The target is a putative zinc-finger domain-containing protein from an Elusimicrobiota bacterium.

Target sequence: MIIRCKDILNLLSDFFDDELDFKEEEFLFDHLYQCHRCLQIYNSYKQMLDLFHSLKPIKLEEDMRRSFHKWLHIEIKQIVIKKKYKKL

Starting nanobody, numbered sequentially along the chain: QVQLVESGGGLVQAGGSLRLSCAASGFTSDKYRLYWYRQAPGKEREWVAAIDVFLGYIRYADSVKGRFTISRDNAKNTVYLQMNSLKPEDTAVYYCNVLPYVGSGSWENYWGQGTQVTVSA

Modelled complex:
């Protein structure tokens, strides 16, 4: 599946809300590694969220941590799967 | 040729601190992911912390949150793991795992040799 630049804002919103499944996250990250414009959008979005963190109570920070924690479990699992298949 | 060297392990009393380093040579990309793993005797290898250098985000396993901090020195191509408030259950061999991005959705995969961390009561 190819991620289109036109889809990036919705995918980023869903990503930071912890609403992407693992395949969608993988395709999003592959696109960000390959597309400079979408990477700039990602960085701007992340900077906006970091600014909200510095201005908002600890609850927002905890929500972001929970979202990243969930994504990390999925990503680690997929990295292990990719390593296993590369050995084949 | 890519080489990874972990250092900074040792013996420390519970409550103490250590700073691990993973120095990479043989690649010059800023598009890579780095993971810290650990493995205690008789247990499966366990993920500890991650940094995606290109996307600029960092993550920790629940068991180390608030105690461990990952950081990077761009000039030296070195990633650090600061380990504070160490507990005996943190005793393990710690490995750095580097995945450089090589384009078209493909990643290379390199492991260091590991550095021993021992936390005594």
């Amino acid at each position: 599946m190819i991620i289109r630049c036109k889809d990036i804002l919705n995918l980023l919103s869903d990503f930071f809300d912890d609403e992407l499944d693992f395949k969608e996250e993988e395709f999003l990250f592959d696109h960000l590694y390959q597309c400079h414009r979408c990477l700039q959008i990602y960085n701007s979005y992340k900077q906006m969220l970091d600014l909200f963190h510095s201005l908002k109570p600890i609850k927002l920070e905890e929500d972001m941590r929970r979202s990243f924690h969930k994504w990390l479990h999925i990503e680690i699992k997929q990295i292990v799967i990719k390593k296993k298949y590369k050995k084949l | 040729q890519v080489q990874l060297v972990e250092s900074g392990g040792g013996l420390v009393q519970a409550g103490g601190s250590l700073r691990l380093s993973c120095a990479a040579s043989g690649f010059t990309s800023d598009k890579y992911r780095l993971y810290w793993y650990r493995q205690a005797p008789g247990k499966e290898r366990e993920w500890v912390a991650a940094i995606d250098v290109f996307l600029g985000y960092i993550r920790y396993a629940d068991s180390v949150k608030g105690r461990f901090t990952i950081s990077r020195d761009n000039a030296k191509n070195t990633v650090y793991l600061q380990m504070n408030s160490l507990k005996p259950e943190d005793t393990a061999v710690y490995y750095c795992n580097v995945l450089p991005y090589v384009g078209s959705g493909s990643w290379e995969n390199y492991w260091g040799q590991g550095t021993q961390v021992t936390v005594s009561a």

All structures are predicted, and every change in binding is a computational estimate from those structures rather than a measurement.

## Mutant 1

The nanobody receives Leu55 to Arg and Tyr57 to Gly in CDR2, and Asn109 to Tyr in CDR3. The starting design has no reliable placement on the target, so its contacts cannot be assigned. The combination is predicted to impair binding. The mutant's placement is also uncertain, leaving the loss unexplained, and the starting design remains the parent.

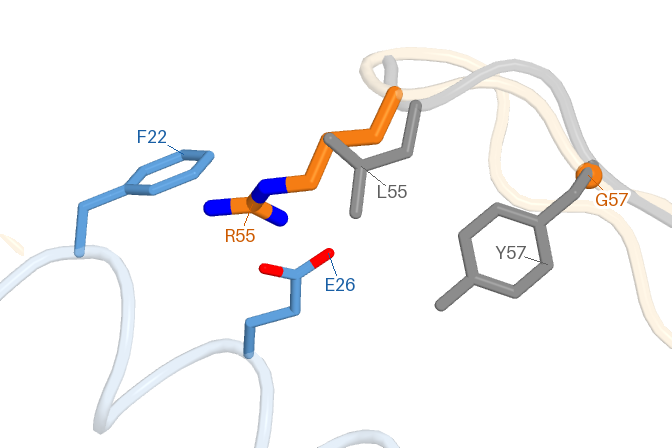
Leu55 to Arg and Tyr57 to Gly with target Phe22 and Glu26, the old binder overlaid on the new pose (old side chains gray, new ones orange, target residues blue). These views use one predicted model apiece and draw its polar contacts as dashes; a bond that most other predictions lack is treated as absent in the text.

## Mutant 2

Ser104 to Pro alters CDR3 of the same unplaced parent. The modelled interaction gets stronger. A credible pose appears, with Pro104 resting against target Gln34. Proline restricts the backbone and may hold the loop in a shape that suits the target. This mutant becomes the parent.

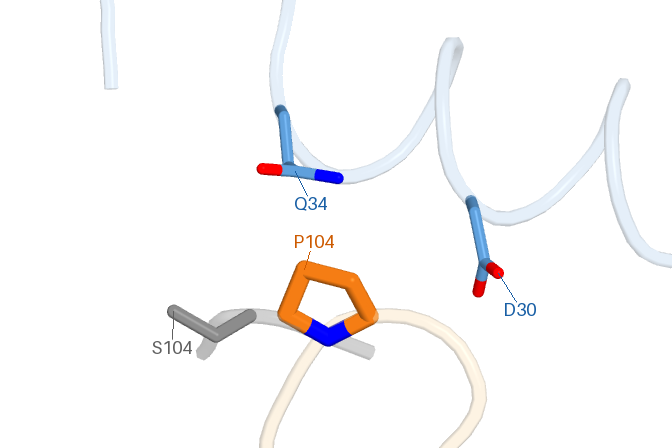
Ser104 to Pro, shown with target Asp30 and Gln34.

## Mutant 3

Leu55 to His replaces a CDR2 side chain that nestles among target Phe29, Leu32, Tyr33 and Tyr42, while its backbone hydrogen-bonds to Tyr42. Predicted affinity is much lower, and the complex loses its defined arrangement. A flat, polar imidazole probably fits this hydrophobic patch poorly. Leu55 stays.

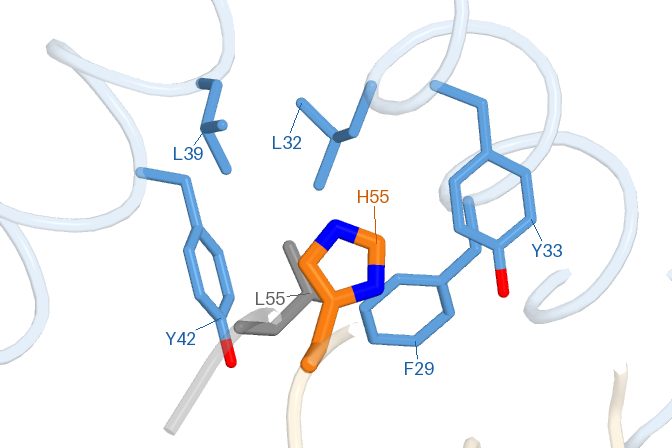
Leu55 to His, with target Phe29, Leu32, Tyr33, Leu39 and Tyr42.

## Mutant 4

Tyr101 to Lys removes a CDR3 ring that lies against target Tyr33. Predicted binding is essentially unchanged. The lysine still contacts Tyr33 and adds a salt bridge to target Asp30, which may only make up for the lost aromatic surface. The parent keeps Tyr101.

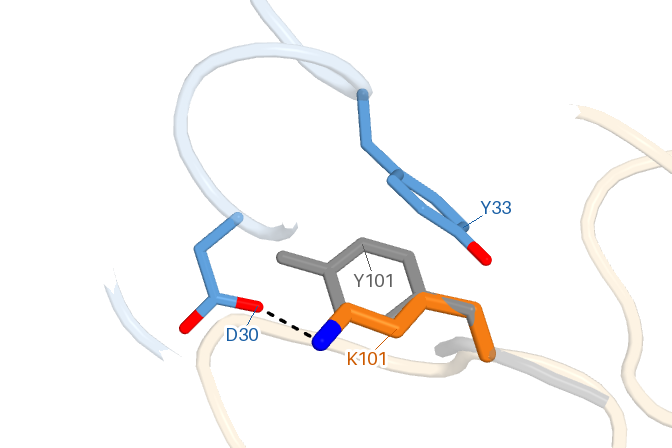
Tyr101 to Lys with target Asp30 and Tyr33, the old binder superposed on the new pose.

## Mutant 5

Asp52 to Asn neutralizes a CDR2 residue that hydrogen-bonds to target Tyr33. The predicted effect is positive. Asparagine keeps that bond, while nanobody Arg33 gains packing against target Glu26 and nanobody Tyr101 gains a hydrogen bond to target Asp30. Shedding a negative charge plausibly helps opposite this acidic helix. Asn52 is carried forward.

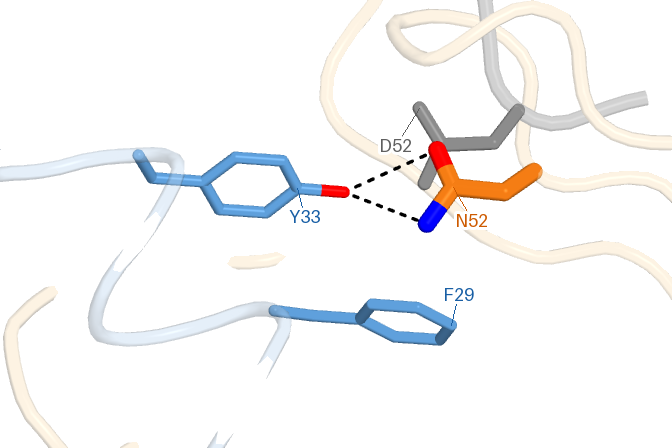
Asp52 to Asn, beside target Phe29 and Tyr33.

## Mutant 6

This mutant combines Lys31 to Phe in CDR1 with Asn52 to Leu and Leu55 to Asp. In the parent, Lys31 leans on target Tyr33, Asn52 hydrogen-bonds to it, and Leu55 fills the hydrophobic patch. The result is a large predicted loss, with no dependable pose. A carboxylate in that patch is a likely cause, but the mutations cannot be separated. None is kept.

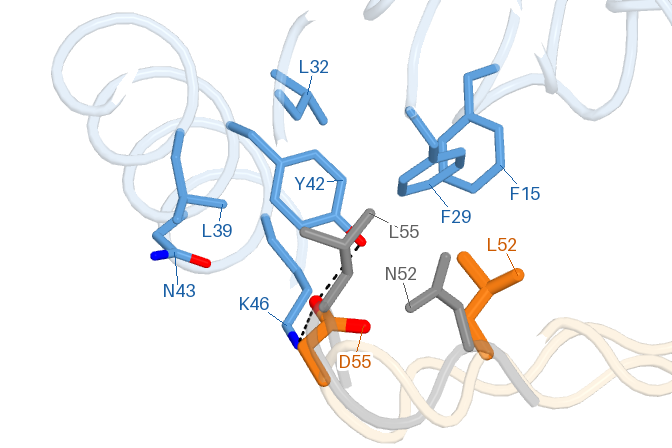
Leu55 to Asp and Asn52 to Leu, with target Phe15, Phe29, Leu32, Leu39, Tyr42, Asn43 and Lys46.

## Mutant 7

Tyr57 to Ile exchanges a residue that contacts target Phe15 and Phe16 and hydrogen-bonds to target Asp18. Predicted affinity stays about level. Isoleucine gives up the hydrogen bond but retains both phenylalanines and reaches target Tyr42 and Lys46, while nanobody Arg59 meets Phe15. The broader packing seems to offset the polar loss. The parent is unchanged.

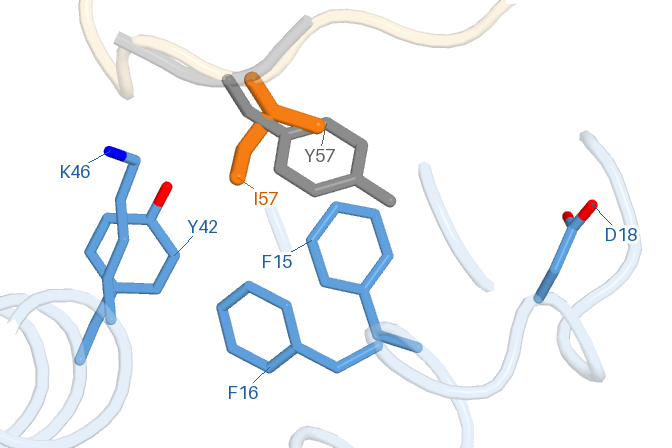
Tyr57 to Ile, with target Phe15, Phe16, Asp18, Tyr42 and Lys46.

## Mutant 8

Asn52 to Arg lengthens and charges the residue that hydrogen-bonds to target Tyr33. The modelled interaction gets much weaker, and the nanobody can no longer be placed with confidence. Although acidic target residues lie nearby, a site that accepts aspartate and asparagine may lack room for arginine. Asn52 is retained.

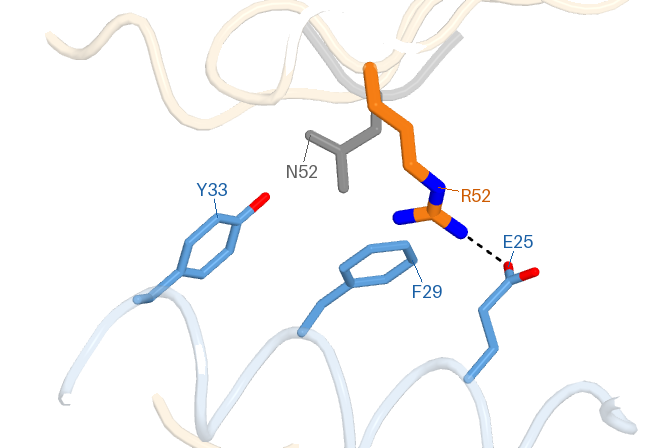
Asn52 to Arg, near target Glu25, Phe29 and Tyr33.

## Mutant 9

Arg33 to Ser in CDR1 accompanies Leu55 to His and Tyr57 to Asp. Nanobody Arg33 forms a salt bridge with target Glu26 and contacts target Phe29, while Leu55 and Tyr57 cover the hydrophobic surface. The set is predicted to impair binding severely, and no clear pose survives. His55 alone gave a similar result, so little can be inferred about the other mutations. All are discarded.

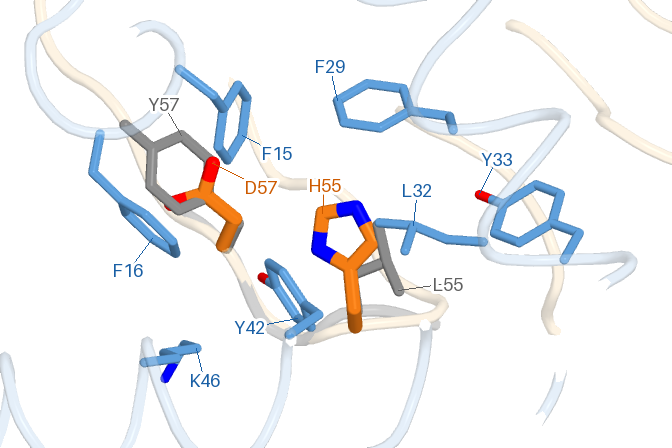
Leu55 to His and Tyr57 to Asp, laid onto the parent's pose, with target Phe15, Phe16, Phe29, Leu32, Tyr33, Tyr42 and Lys46.

## Mutant 10

Tyr57 to Thr shortens the side chain that meets target Phe15, Phe16 and Asp18. Predicted affinity is lower. Threonine contacts Phe15 and Tyr42 but misses Phe16 and Asp18. Nanobody Trp47 and Asn52 newly touch target Phe22 and Phe29, respectively, apparently without compensating. Smaller and more polar than isoleucine, threonine probably covers too little of the aromatic surface. Tyr57 stays.

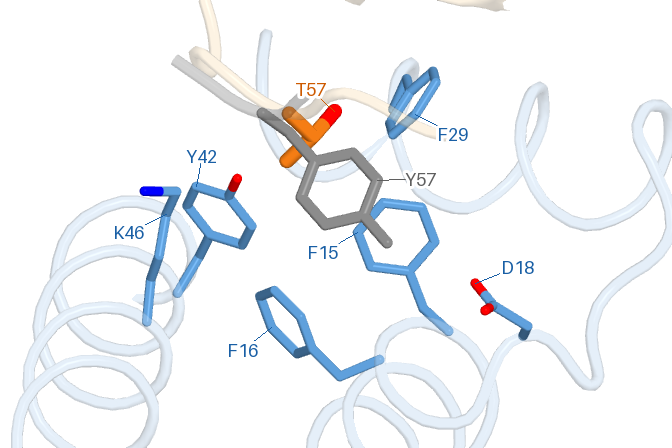
Tyr57 to Thr, with target Phe15, Phe16, Asp18, Phe29, Tyr42 and Lys46.

## Mutant 11

The nanobody mutations are Tyr32 to Thr, Arg33 to Tyr and Gly56 to Tyr. Tyr32 and Gly56 only graze target Tyr33 and Lys46, respectively, whereas Arg33 pairs with target Glu26 and contacts Phe29. The predicted effect is negative. The new tyrosine at 33 keeps Phe29 and hydrogen-bonds to target Glu25, and the other positions remain peripheral. The missing salt bridge is a plausible, though not isolated, cause. The parent stands.

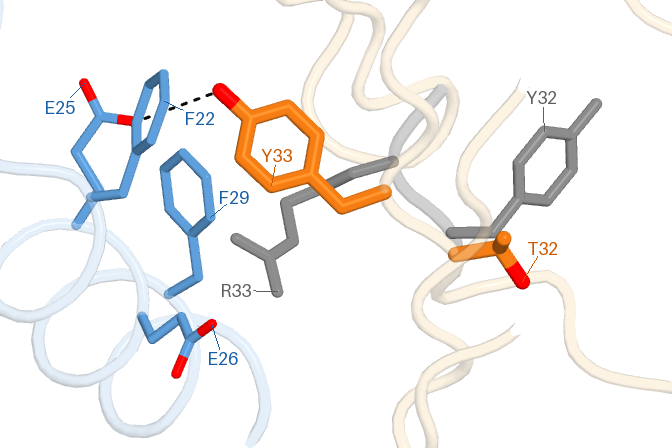
Nanobody Arg33 to Tyr and Tyr32 to Thr, with target Phe22, Glu25, Glu26 and Phe29.

## Mutant 12

Phe54 to Gln replaces a CDR2 ring that sits against target Tyr33 and Leu39. The modelled interaction gets weaker. Glutamine holds on to Tyr33 but loses Leu39, suggesting that a polar amide is a poor partner for this nonpolar spot. The mutation is dropped.

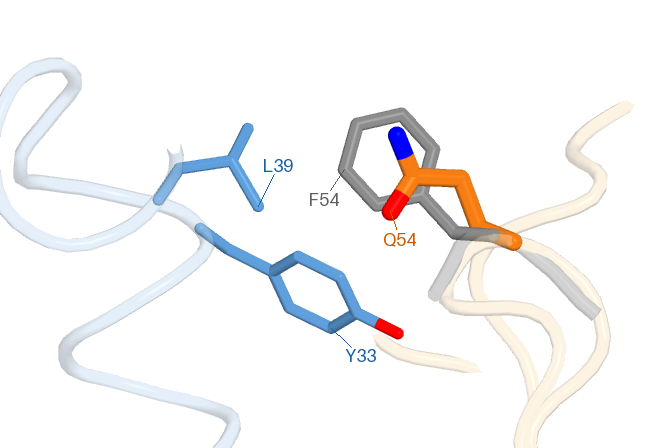
Phe54 to Gln, beside target Tyr33 and Leu39.

## Mutant 13

Phe54 to Leu and Gly56 to Asp are joined by Trp107 to Arg in CDR3. Phe54 contacts target Tyr33 and Leu39, Gly56 skims target Lys46, and Trp107 lies on target Phe29 and Tyr33. Together they give a predicted gain.

Leu54 preserves the phenylalanine's contacts, Asp56 forms a salt bridge with Lys46, and Arg107 just brushes target Glu26. Nanobody Lys31 gains a hydrogen bond to the backbone of target Tyr33. Meanwhile, nanobody Arg33 loses its packing with Glu26, Leu55 its contact with Tyr33, and Tyr101 its bond to Asp30. Better charge matching may outweigh these losses, though no single mutation can be credited. All three enter the parent.

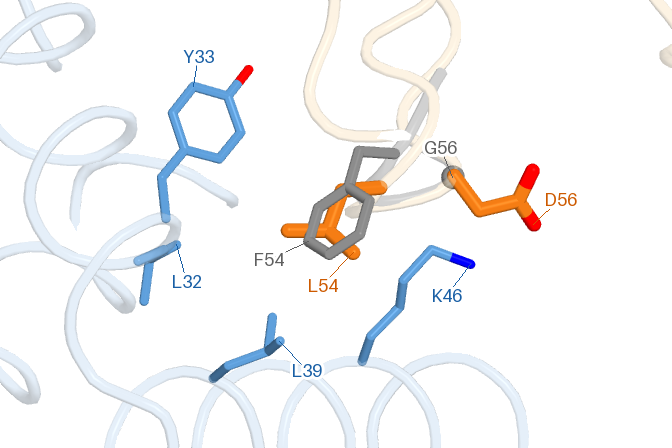
Phe54 to Leu and Gly56 to Asp, with target Leu32, Tyr33, Leu39 and Lys46.

## Mutant 14

Lys31 to Tyr, Tyr57 to Thr and Arg59 to Asn are made together. Lys31 packs and hydrogen-bonds with target Tyr33, Tyr57 now contacts target Phe15, and Arg59 in CDR2 forms a salt bridge with target Asp18. Predicted affinity falls sharply and the pose becomes uncertain. Thr57 was already unfavorable alone, and removing the basic side chains may compound the damage. None is adopted.

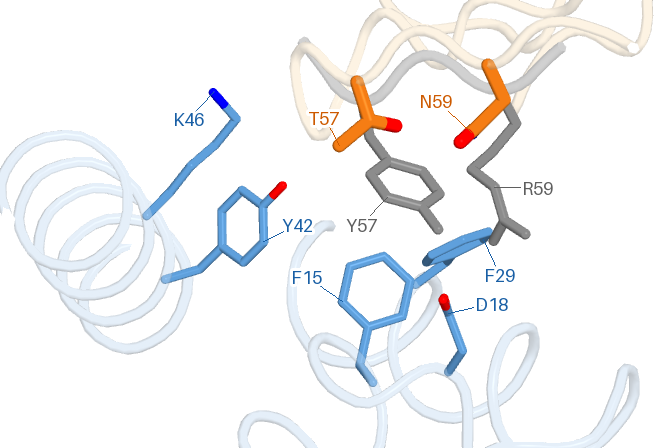
Tyr57 to Thr and Arg59 to Asn, with target Phe15, Asp18, Phe29, Tyr42 and Lys46.

## Mutant 15

Here the nanobody carries Tyr32 to Arg, Leu55 to Ile and Arg107 to Pro. Tyr32 and Arg107 make only marginal contact with target Tyr33 and Glu26, while Leu55 sits among target Phe29, Leu32 and Tyr42. A large predicted loss follows, without a trustworthy pose. Isoleucine's branching may misfit the patch, or proline may distort CDR3; the cause is unresolved. The parent is retained.

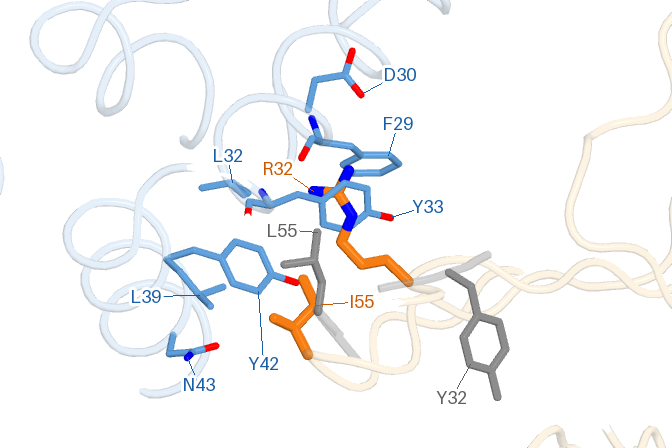
Leu55 to Ile and Tyr32 to Arg, placed on the parent's pose, with target Phe29, Asp30, Leu32, Tyr33, Leu39, Tyr42 and Asn43.

## Mutant 16

Tyr57 to Ile is combined with Ile58 to Thr in CDR2 and Pro100 to Leu in CDR3. Tyr57 contacts target Phe15, and the other two have no consistent target partner. The combination is predicted to improve binding.

Ile57 spans target Phe15, Phe16, Tyr42 and Lys46. Thr58 and Leu100 make no stable contact, but nanobody Pro104 regains target Gln34 and Arg107 forms a salt bridge with target Asp30. Because Ile57 alone was neutral in an earlier parent, the gain may depend on the new background or on altered loop shape. This mutant becomes the parent.

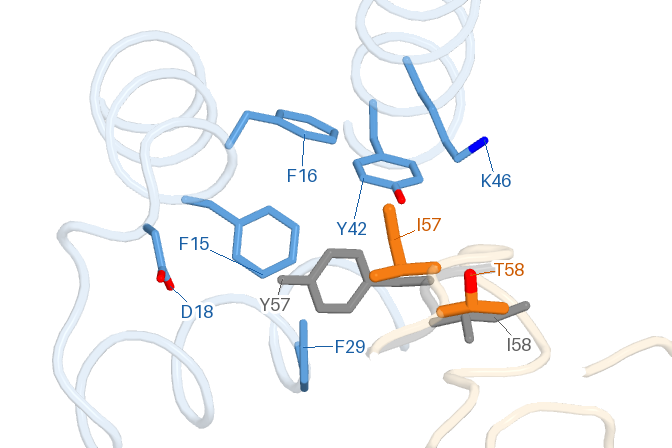
Tyr57 to Ile and Ile58 to Thr, with target Phe15, Phe16, Asp18, Phe29, Tyr42 and Lys46.

## Mutant 17

Lys31 to Leu replaces the residue that lies along target Tyr33 and hydrogen-bonds to its backbone. The predicted effect is strongly negative, and the placement becomes unreliable. Leucine lacks lysine's reach and terminal amine, so nonpolar contact alone appears insufficient. This agrees with the earlier combinations containing Phe31 or Tyr31. Lys31 stays.

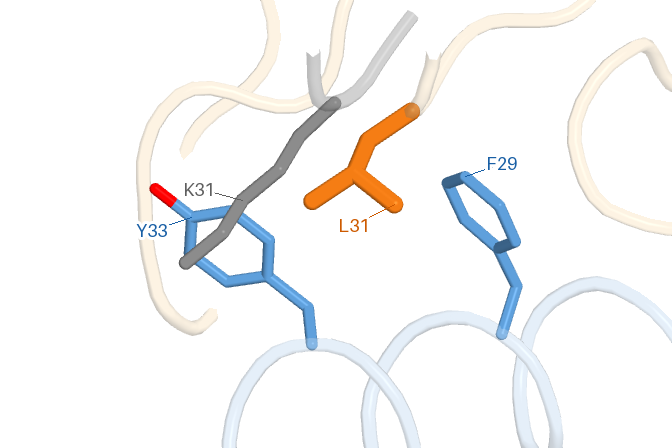
Lys31 to Leu, with target Phe29 and Tyr33.

## Mutant 18

Asn52 to Asp, Asp56 to Gly and Ile57 to Tyr restore starting residues in CDR2. Asn52 hydrogen-bonds to target Tyr33, Asp56 now only grazes target Lys46, and Ile57 spans Phe15, Phe16, Tyr42 and Lys46. Predicted affinity is far lower.

Asp52 bonds to and rests on Tyr33, Gly56 remains marginal, and Tyr57 contacts only target Phe15 and Phe29. Nanobody Arg33 loses its salt bridge to target Glu26, and nanobody Gly105 its backbone hydrogen bond to target Asp30. Narrower packing and the restored charge at 52 may both contribute. The reversions are discarded.

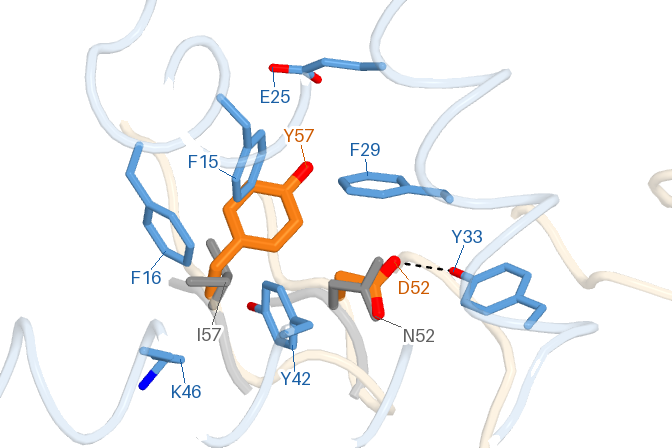
Ile57 to Tyr and Asn52 to Asp, with target Phe15, Phe16, Glu25, Phe29, Tyr33, Tyr42 and Lys46.

## Final design and target preferences

Mutant 16 is the best design overall. It carries Asn52, Leu54, Asp56, Ile57, Thr58, Leu100, Pro104 and Arg107. Its predicted binding is far stronger than that of the starting nanobody, and its interface is modelled with moderate confidence.

Final sequence: QVQLVESGGGLVQAGGSLRLSCAASGFTSDKYRLYWYRQAPGKEREWVAAINVLLDITRYADSVKGRFTISRDNAKNTVYLQMNSLKPEDTAVYYCNVLLYVGPGSRENYWGQGTQVTVSA

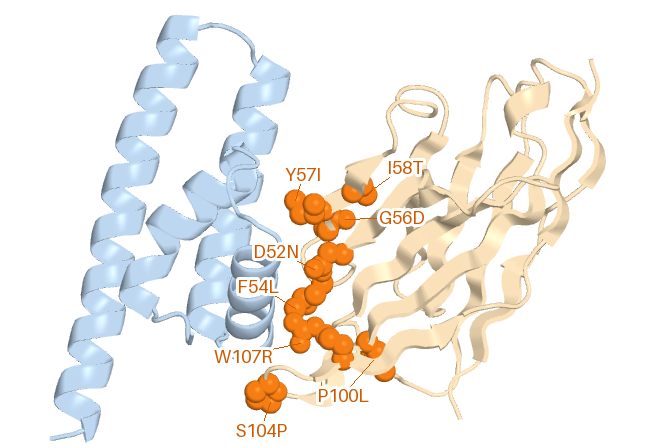
The final complex, with the target pale blue, the nanobody pale orange and side chains that differ from the start as orange spheres.

The predictions favor nonpolar CDR2 side chains on the target's hydrophobic helical surface: Leu55 against Phe29, Leu32 and Tyr42, leucine or phenylalanine at 54 against Tyr33 and Leu39, and Ile57 across Phe15, Phe16, Tyr42 and Lys46. Around target Tyr33, they favor Lys31 and the small, neutral Asn52 as hydrogen-bonding partners, while position 101 accepts tyrosine or lysine. In CDR3, they favor Pro104 against target Gln34, next to the backbone bond from Gly105 to target Asp30.

The acidic target residues appear to suit basic partners. Nanobody Arg33 pairs with Glu26, Arg59 with Glu25, and Arg107 with Glu26 and Asp30, although none of these arginines is tested alone.

The predictions argue against small polar residues at 57, polar replacements at 54 or 55, a long side chain or negative charge at 52, and nonpolar replacements for Lys31.